Interviewer: The target is the bacterial large ribosomal subunit protein uL23.

Its sequence is: MKSAYDVIIRPIVTEASTDQMALNKYTFEVSPRANKVEIRNAIEEIFKVHVTKVNTLWRPSKEKRRGMVVGRTTRRKKAIVTLAPGESIDIFEGV

The starting minibinder is: SAEERLREIERKIRESRSPDYIMDLLIRLVRLKKREDDRRHRRRIQDLARYLVEYYGREFGVNFRWVLEILERVERKWRRRHQ

The predicted pose of the binder on its target:
């Protein structure tokens, strides 16, 4: 089983994602191999919250240069998780 | 007090054994920095967070650098309040 930190790569904090926090929705970059169940479990484990809904979407890969090798980047996967009523992830609030 | 909380976190760092435990400490540091106005405590919070991210990121192969981004946002908001 993957570690929760292999599934959840980082939060995505933008004006759009910050606006969605009023709807109790939080946005994360996640492993492209992760499914919605793995994402739900990882968020619940890391942040000690209950997740009611997970929506995923793909983002275009960015090209990266590494010396003389032109490599393929892994496709980026984004997840928007909705928390149970009355719960929040306070470290993202007010930032 | 903030000093007591920081000393507790420092002690717990020495006891740390897992990525979950490290994340809990990092979340505590973010919460503390949101409330802390003393510049020395704020610097100490930042230094502890950077240590946890860099040392345990290498040891566990986990990228916690996003916490440092959150802390920077907290710092920018604090600076606007204390111009």
């Amino acid at each position: 089983m993957k570690s929760a930190y292999d599934v959840i790569i980082r939060p995505i904090v933008t004006e759009a994602s910050t606006d969605q926090m009023a709807l109790n929705k939080y946005t994360f970059e996640v492993s492209p191999r992760a499914n919605k169940v793995e994402i739900r479990n990882a968020i619940e484990e890391i942040f000690k919250v209950h997740v009611t809904k997970v929506n995923t979407l793909w983002r275009p890969s960015k090209e990266k240069r590494r010396g003389m090798v032109v490599g393929r980047t892994t496709r980026r996967k984004k997840a928007i998780v909705t928390l149970a009523p009355g719960e929040s992830i306070d470290i993202f609030e007010g930032v | 007090s903030a000093e007591e909380r920081l000393r507790e976190i420092e002690r717990k760092i020495r006891e740390s054994r897992s990525p979950d435990y490290i994340m809990d400490l990092l979340i505590r540091l973010v919460r503390l920095k949101k409330r802390e106005d003393d510049r020395r405590h704020r610097r100490r919070i930042q230094d502890l967070a950077r240590y946890l991210v860099e040392y345990y990121g290498r040891e566990f192969g986990v990228n916690f650098r996003w916490v440092l981004e959150i802390l920077e946002r907290v710092e920018r908001k604090w600076r606007r309040r204390h111009q």

Designer: Every structure and every shift in binding discussed here comes from prediction, not measurement.

Interviewer: What does p.Lys34Phe, in the binder's second helix, do?

Designer: Predicted binding is weaker. Lys34 hydrogen-bonds to the target backbone at Asp90, Ile91 and Glu93, and rests against Ile91. Phenylalanine touches Ile91 and Gly94, but its ring cannot donate those bonds, which probably explains the loss. The binder's Lys77 also loses its bond to the backbone of target Gly94. The starting design remains the current lead.

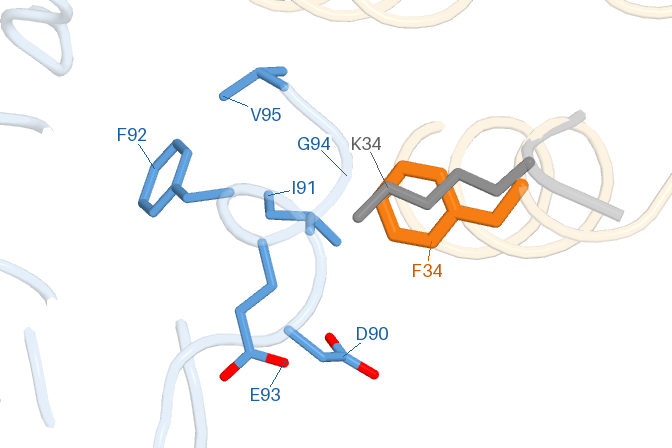
p.Lys34Phe beside target residues Asp90 to Val95, with the old side chain gray, the new one orange and the target blue. Here and below, any dashes link polar atoms that lie close in one sampled model; a bond that most other predictions lack is treated as absent in the text.

Interviewer: And p.Arg73Phe, in the fourth helix?

Designer: It weakens predicted binding. Both side chains lie against the target's Val13 and Val95, but only arginine hydrogen-bonds to the Val13 backbone. The bond from binder Lys77 to target Gly94 disappears too. Nonpolar contact alone seems a poor substitute beside these target loops.

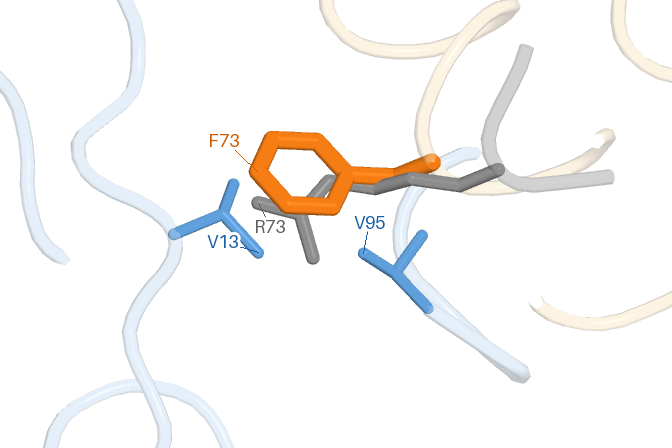
p.Arg73Phe with the target's Val13 and Val95.

Interviewer: How does p.Arg31Trp fare in the second helix?

Designer: Predicted binding is far weaker. Arg31 forms a salt bridge with the target's Asp90, which a neutral tryptophan cannot do. The variant has no reliably modelled arrangement, so I cannot say what the bulky ring touches.

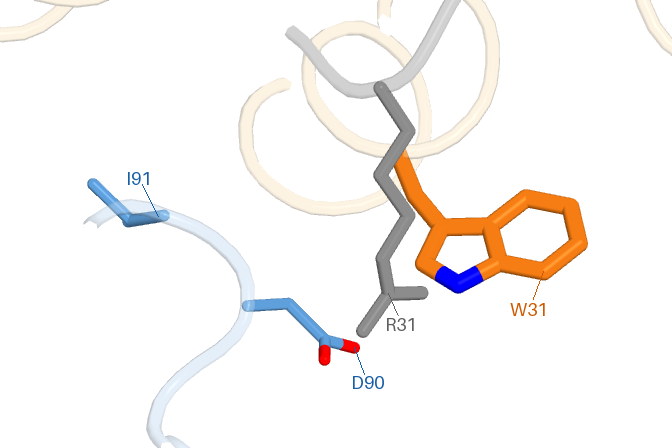
p.Arg31Trp with the target's Asp90 and Ile91.

Interviewer: What about p.Val62Leu, in the loop before the fourth helix?

Designer: Predicted binding is about the same. Valine sits against the target's Tyr5, whereas the longer leucine only grazes it. That contact appears to have some latitude, and the change is not kept.

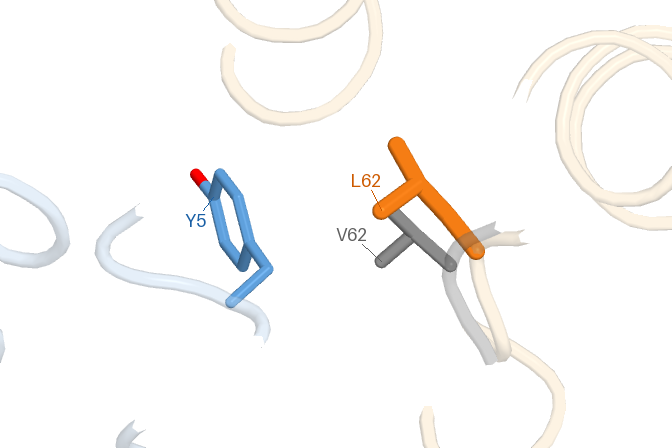
p.Val62Leu beside the target's Tyr5.

Interviewer: Back in the second helix, what happens with p.Arg31Val?

Designer: This variant is predicted to bind more weakly. Short, uncharged valine hardly reaches the target's Asp90, and the salt bridge is gone. Since a small and a large neutral replacement both lose ground, the charge pairing is probably what matters.

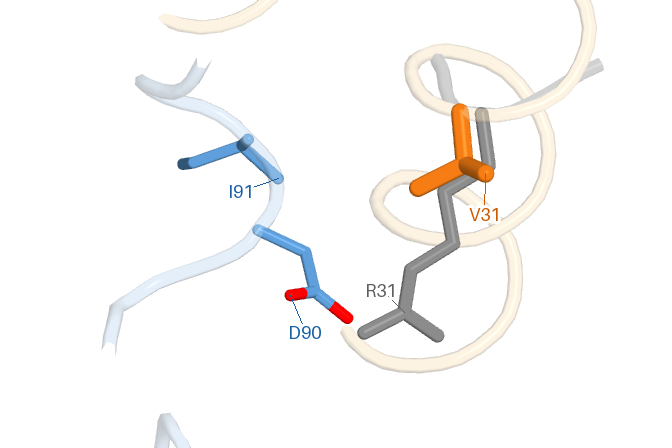
p.Arg31Val near the target's Asp90 and Ile91.

Interviewer: What comes of p.Lys77Met, in the fourth helix?

Designer: Predicted binding is essentially unchanged. Lysine's hydrogen bond to the backbone of target Gly94 gives way to methionine lying against the same residue. Either the bond contributes little or the new contact compensates. The current lead keeps lysine.

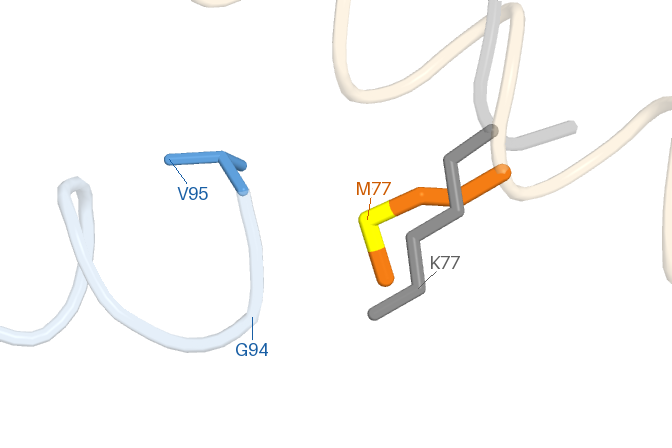
p.Lys77Met with the target's Gly94 and Val95.

Interviewer: And p.Pro19Trp, early in the second helix?

Designer: Weaker binding is predicted. Proline and tryptophan both rest on the target's Tyr5, so the contacts do not explain it. Proline often suits the first turn of a helix, and tryptophan needs much more room, but those are only possible reasons.

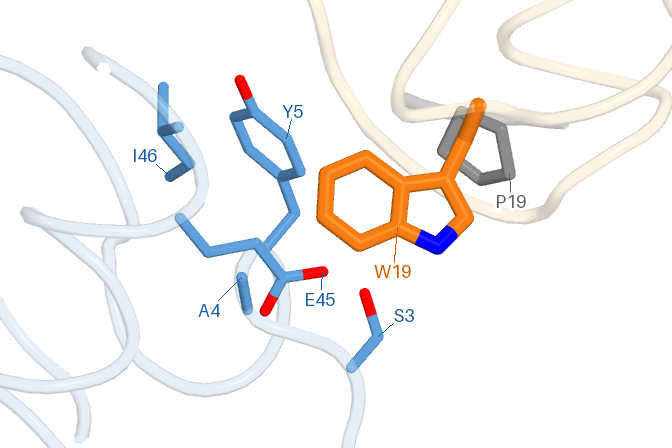
p.Pro19Trp among the target's Ser3, Ala4, Tyr5, Glu45 and Ile46.

Interviewer: What does p.Ile27Gln do, midway along that helix?

Designer: Predicted binding is stronger, and this variant becomes the current lead. Isoleucine contacts the target's Ile91, while glutamine reaches both Ile91 and Phe47. The binder's Arg31 also settles against target Asp90, and its Lys77 against target Gly94. A longer side chain without branching near the backbone may fit better between these target helices.

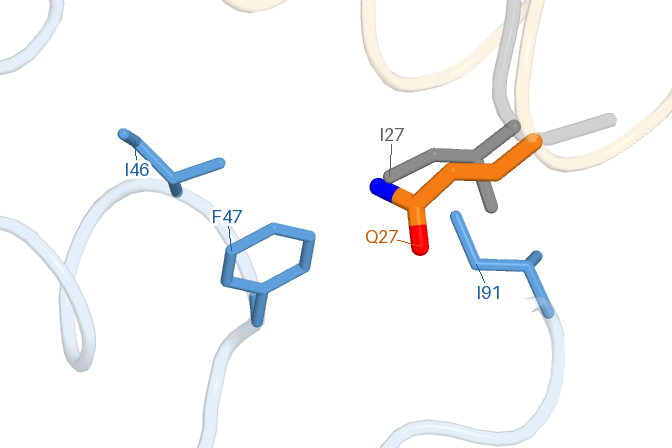
p.Ile27Gln with the target's Ile46, Phe47 and Ile91.

Interviewer: How about p.Asn63Ser, in the loop before the fourth helix?

Designer: Predicted binding is weaker than for the current lead. Asparagine and serine each only brush the target's Ile9, so the contacts offer no explanation. An effect on the loop's shape is conceivable, and asparagine stays.

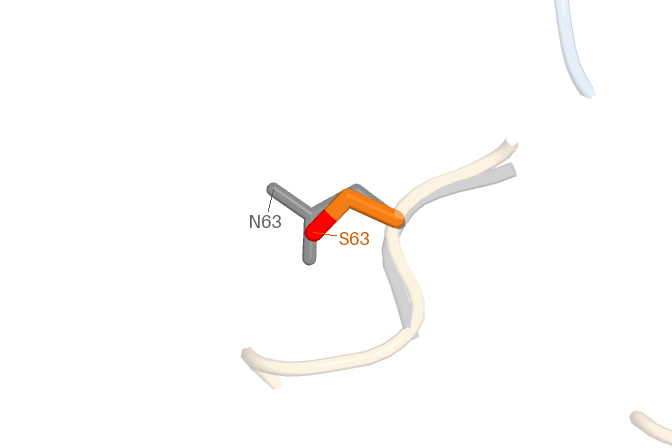
p.Asn63Ser, with no target residue close enough to be drawn.

Interviewer: What if the second helix takes p.Gln27Phe?

Designer: Predicted binding holds roughly level. The ring keeps glutamine's contacts with the target's Phe47 and Ile91 and adds Ile46, but the binder's Phe64 comes away from target Tyr5. The gain and loss may cancel. Glutamine is carried forward.

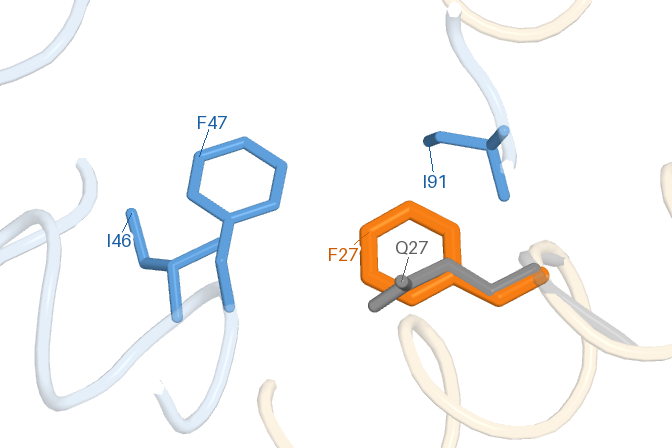
p.Gln27Phe beside the target's Ile46, Phe47 and Ile91.

Interviewer: And p.Lys34Tyr, further along the same helix?

Designer: That makes predicted binding much weaker. Lysine bonds to the target backbone at Asp90, Ile91 and Glu93. Tyrosine bonds at Ile91 and Gly94 and lies against both, as well as Glu93, while binder Lys77 stops leaning on target Gly94. Taken with phenylalanine, this suggests that neither ring replaces a flexible, charged amine able to gather several backbone carbonyls.

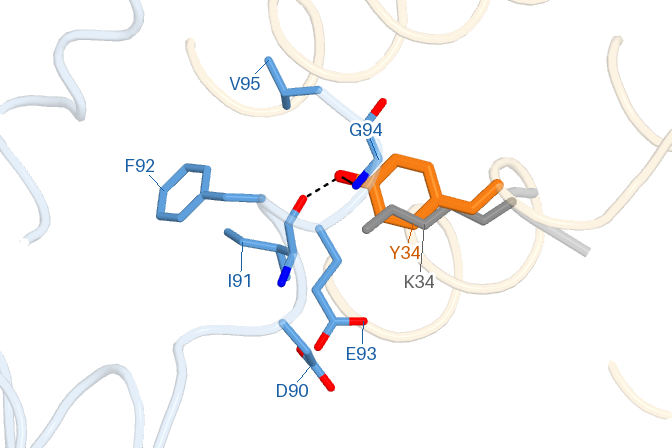
p.Lys34Tyr alongside target residues Asp90 to Val95.

Interviewer: What is the effect of p.Phe64Leu, in the loop before the fourth helix?

Designer: It strengthens predicted binding and joins Gln27 in the current lead. Leucine keeps phenylalanine's contact with the target's Tyr5, and binder Met23 now reaches target Ile46 and Phe47. Some interactions go: binder Pro19 leaves Tyr5, binder Asp20 loses its hydrogen bond to Tyr5, and binder Lys77 no longer rests against target Gly94. The smaller side chain may let the second helix seat differently, though the contacts alone do not show why the trade pays.

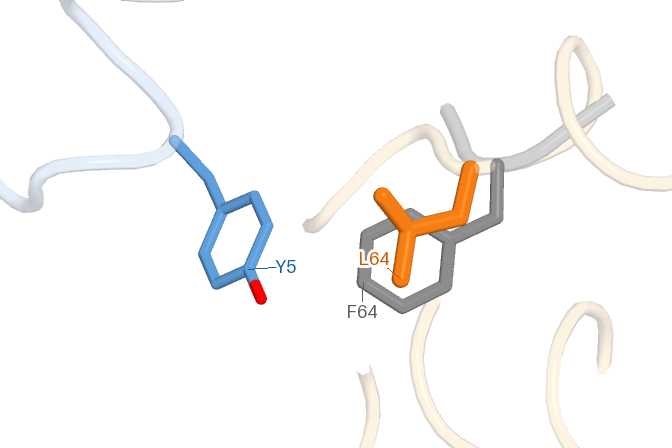
p.Phe64Leu beside the target's Tyr5.

Interviewer: How does p.Gln27Tyr fare in the second helix?

Designer: Far weaker binding is predicted. In the current lead, glutamine rests only on the target's Ile91. Tyrosine adds target Phe47 and a hydrogen bond to the backbone of target Ile46. However, binder Met23 loses both of those residues, and binder Arg31 no longer lies against target Asp90. Phenylalanine is tolerated here, so the hydroxyl may be what disturbs the neighbours, but that comparison is imperfect because the phenylalanine variant lacks Leu64.

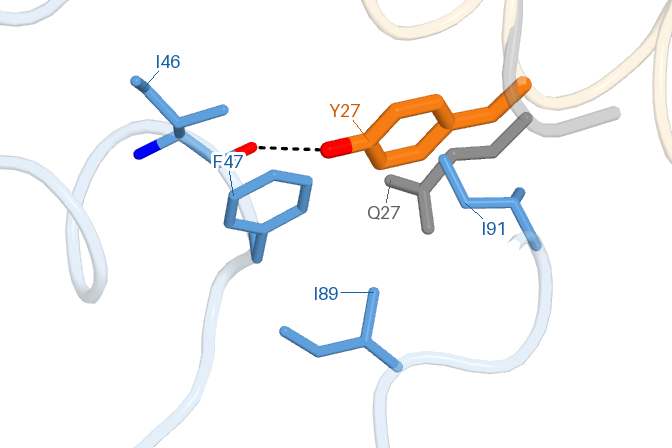
p.Gln27Tyr with the target's Ile46, Phe47, Ile89 and Ile91.

Interviewer: What about p.Val74Ala, in the fourth helix?

Designer: Predicted binding weakens sharply. Valine only skims the target's Val95, and alanine has no lasting target contact. Elsewhere, binder Lys34 loses its hydrogen bond and its contact with target Ile91, and binder Trp66 loses target Phe47, although binder Val67 gains Ile91. I infer that valine helps position the residues that do the gripping.

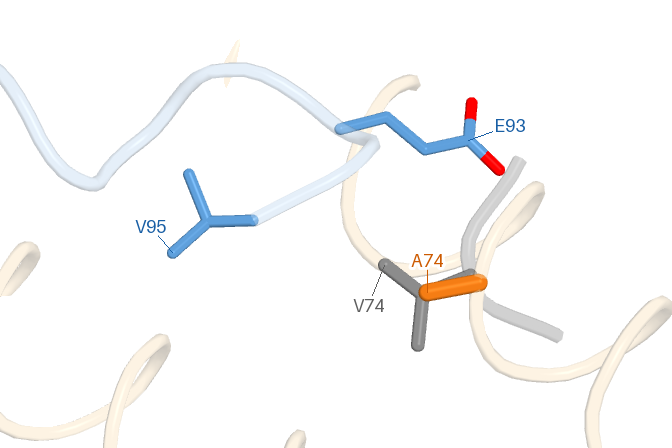
p.Val74Ala near the target's Glu93 and Val95.

Interviewer: And p.Ser16Ile, in the loop before the second helix?

Designer: Stronger binding is predicted, so the current lead takes this change. Neither residue touches the target consistently. Binder Pro19 regains its contact with target Tyr5, binder Asp20 its hydrogen bond to Tyr5, and binder Lys77 its contact with target Gly94. Meanwhile, binder Met23 loses target Phe47, and binder Glu69 loses a salt bridge to target Arg10. The benefit looks indirect, perhaps arising from how the loop positions the start of the helix.

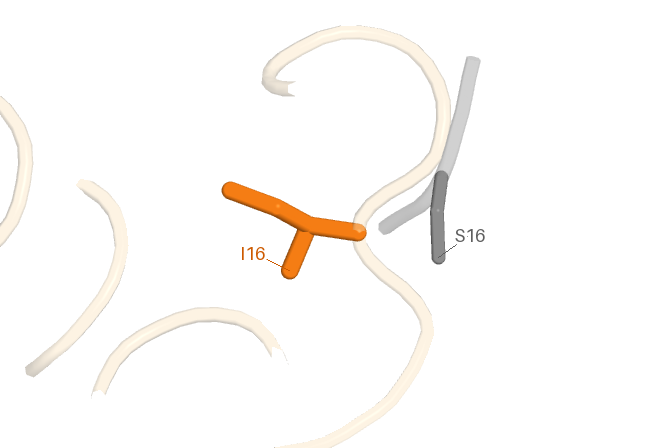
p.Ser16Ile, with no target residue near enough to be shown.

Interviewer: What happens with p.Arg65Tyr, at the start of the fourth helix?

Designer: There is no appreciable difference in predicted binding. Neither arginine nor tyrosine stays in touch with the target, which may be why swapping a charge for a ring matters so little. Arginine stays.

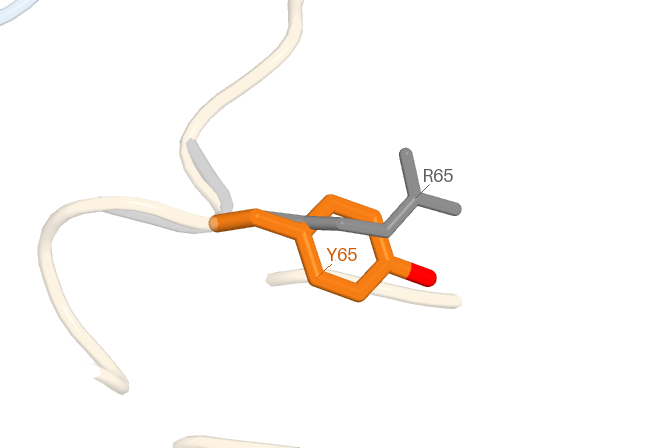
p.Arg65Tyr, with no target residue within drawing range.

Interviewer: And next door, p.Trp66Phe?

Designer: Predicted binding is much weaker. Tryptophan spans the target's Arg10, Pro11, Phe47, Ile91 and Phe92, and phenylalanine keeps only Pro11. Binder Glu69 recovers its salt bridge to target Arg10 and binder Ile70 meets target Ile91, but these do not compensate. The broad double ring seems necessary to bridge the target's strand and helices.

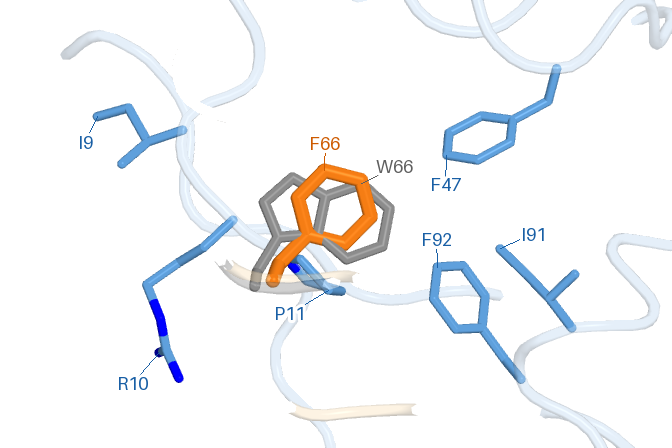
p.Trp66Phe among the target's Ile9, Arg10, Pro11, Phe47, Ile91 and Phe92.

Interviewer: What does p.Leu64Arg do in the adjoining loop?

Designer: It leaves predicted binding far weaker. Leucine lies against the target's Tyr5, whereas the arginine variant cannot be placed with confidence, so its contacts are unknown. The results with phenylalanine, leucine and arginine suggest a preference for a nonpolar side chain of moderate size.

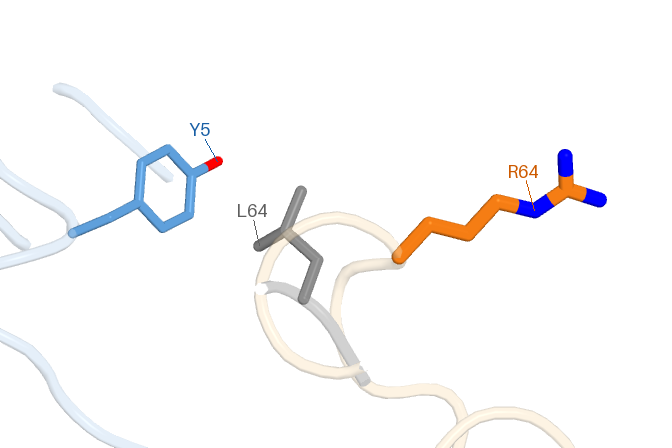
p.Leu64Arg with the target's Tyr5.

Interviewer: How about p.Asp20Lys, early in the second helix?

Designer: Much weaker binding is predicted. Aspartate sits against the target's Glu45, a like charge, but it also hydrogen-bonds to target Tyr5. Lysine might seem a natural partner for Glu45, yet it forms no stable target contact at all. Losing aspartate's contacts probably outweighs any relief from repulsion.

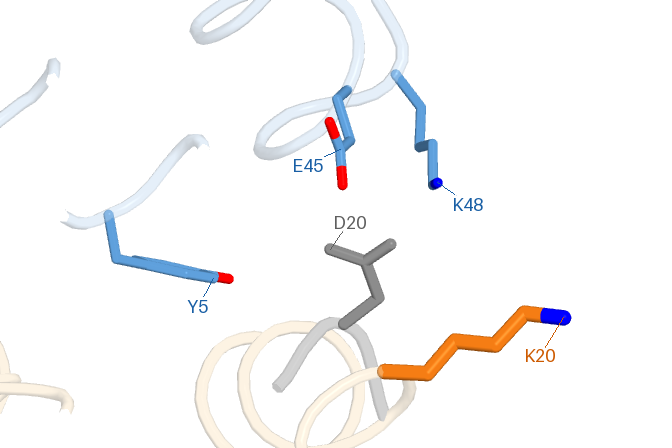
p.Asp20Lys with the target's Tyr5, Glu45 and Lys48.

Interviewer: Which variant is best overall?

Designer: The one carrying p.Ser16Ile, p.Ile27Gln and p.Phe64Leu. Its predicted binding is far stronger than that of the starting design, and its interface is modelled with confidence.

Its sequence is: SAEERLREIERKIREIRSPDYIMDLLQRLVRLKKREDDRRHRRRIQDLARYLVEYYGREFGVNLRWVLEILERVERKWRRRHQ

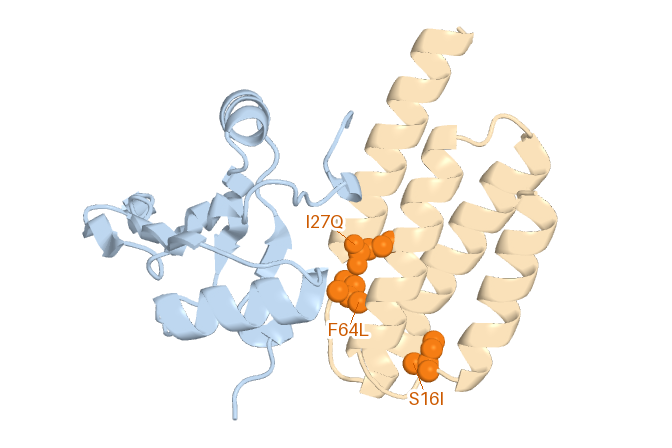
The whole final complex, with the target pale blue, the binder pale orange and the side chains that differ from the start as orange spheres.

Interviewer: So what does this target want from a binder?

Designer: The predictions favor a largely nonpolar centre with well-placed polar anchors around it. Tryptophan at binder position 66 bridges the target's Arg10 and Pro11 to its Phe47, Ile91 and Phe92. The binder's Val30 and Ile70 also cover this patch, though no variant tests them. At binder position 27, glutamine is preferred to isoleucine, with phenylalanine comparable in the one setting tried.

The favored anchors are binder Lys34 for the target backbone at Asp90, Ile91 and Glu93, binder Arg31 for the charge of target Asp90, and binder Arg73 for the backbone of target Val13. Around the target's Tyr5, the predictions prefer the binder's compact Pro19, hydrogen-bonding Asp20 and medium-sized, nonpolar Leu64. They also favor Ile16 and Val74 in the binder, apparently as indirect support, while its positions 62, 65 and 77 each tolerate the one replacement tried.

For the binder, the predictions argue against aromatic rings at 31, 34 and 73, removing the charge at 31, tryptophan at 19, tyrosine at 27, serine at 63, positive charges at 20 and 64, and shrinking 66 or 74. An added contact is no guarantee of stronger predicted binding, particularly when it displaces a neighbour or replaces a backbone hydrogen bond.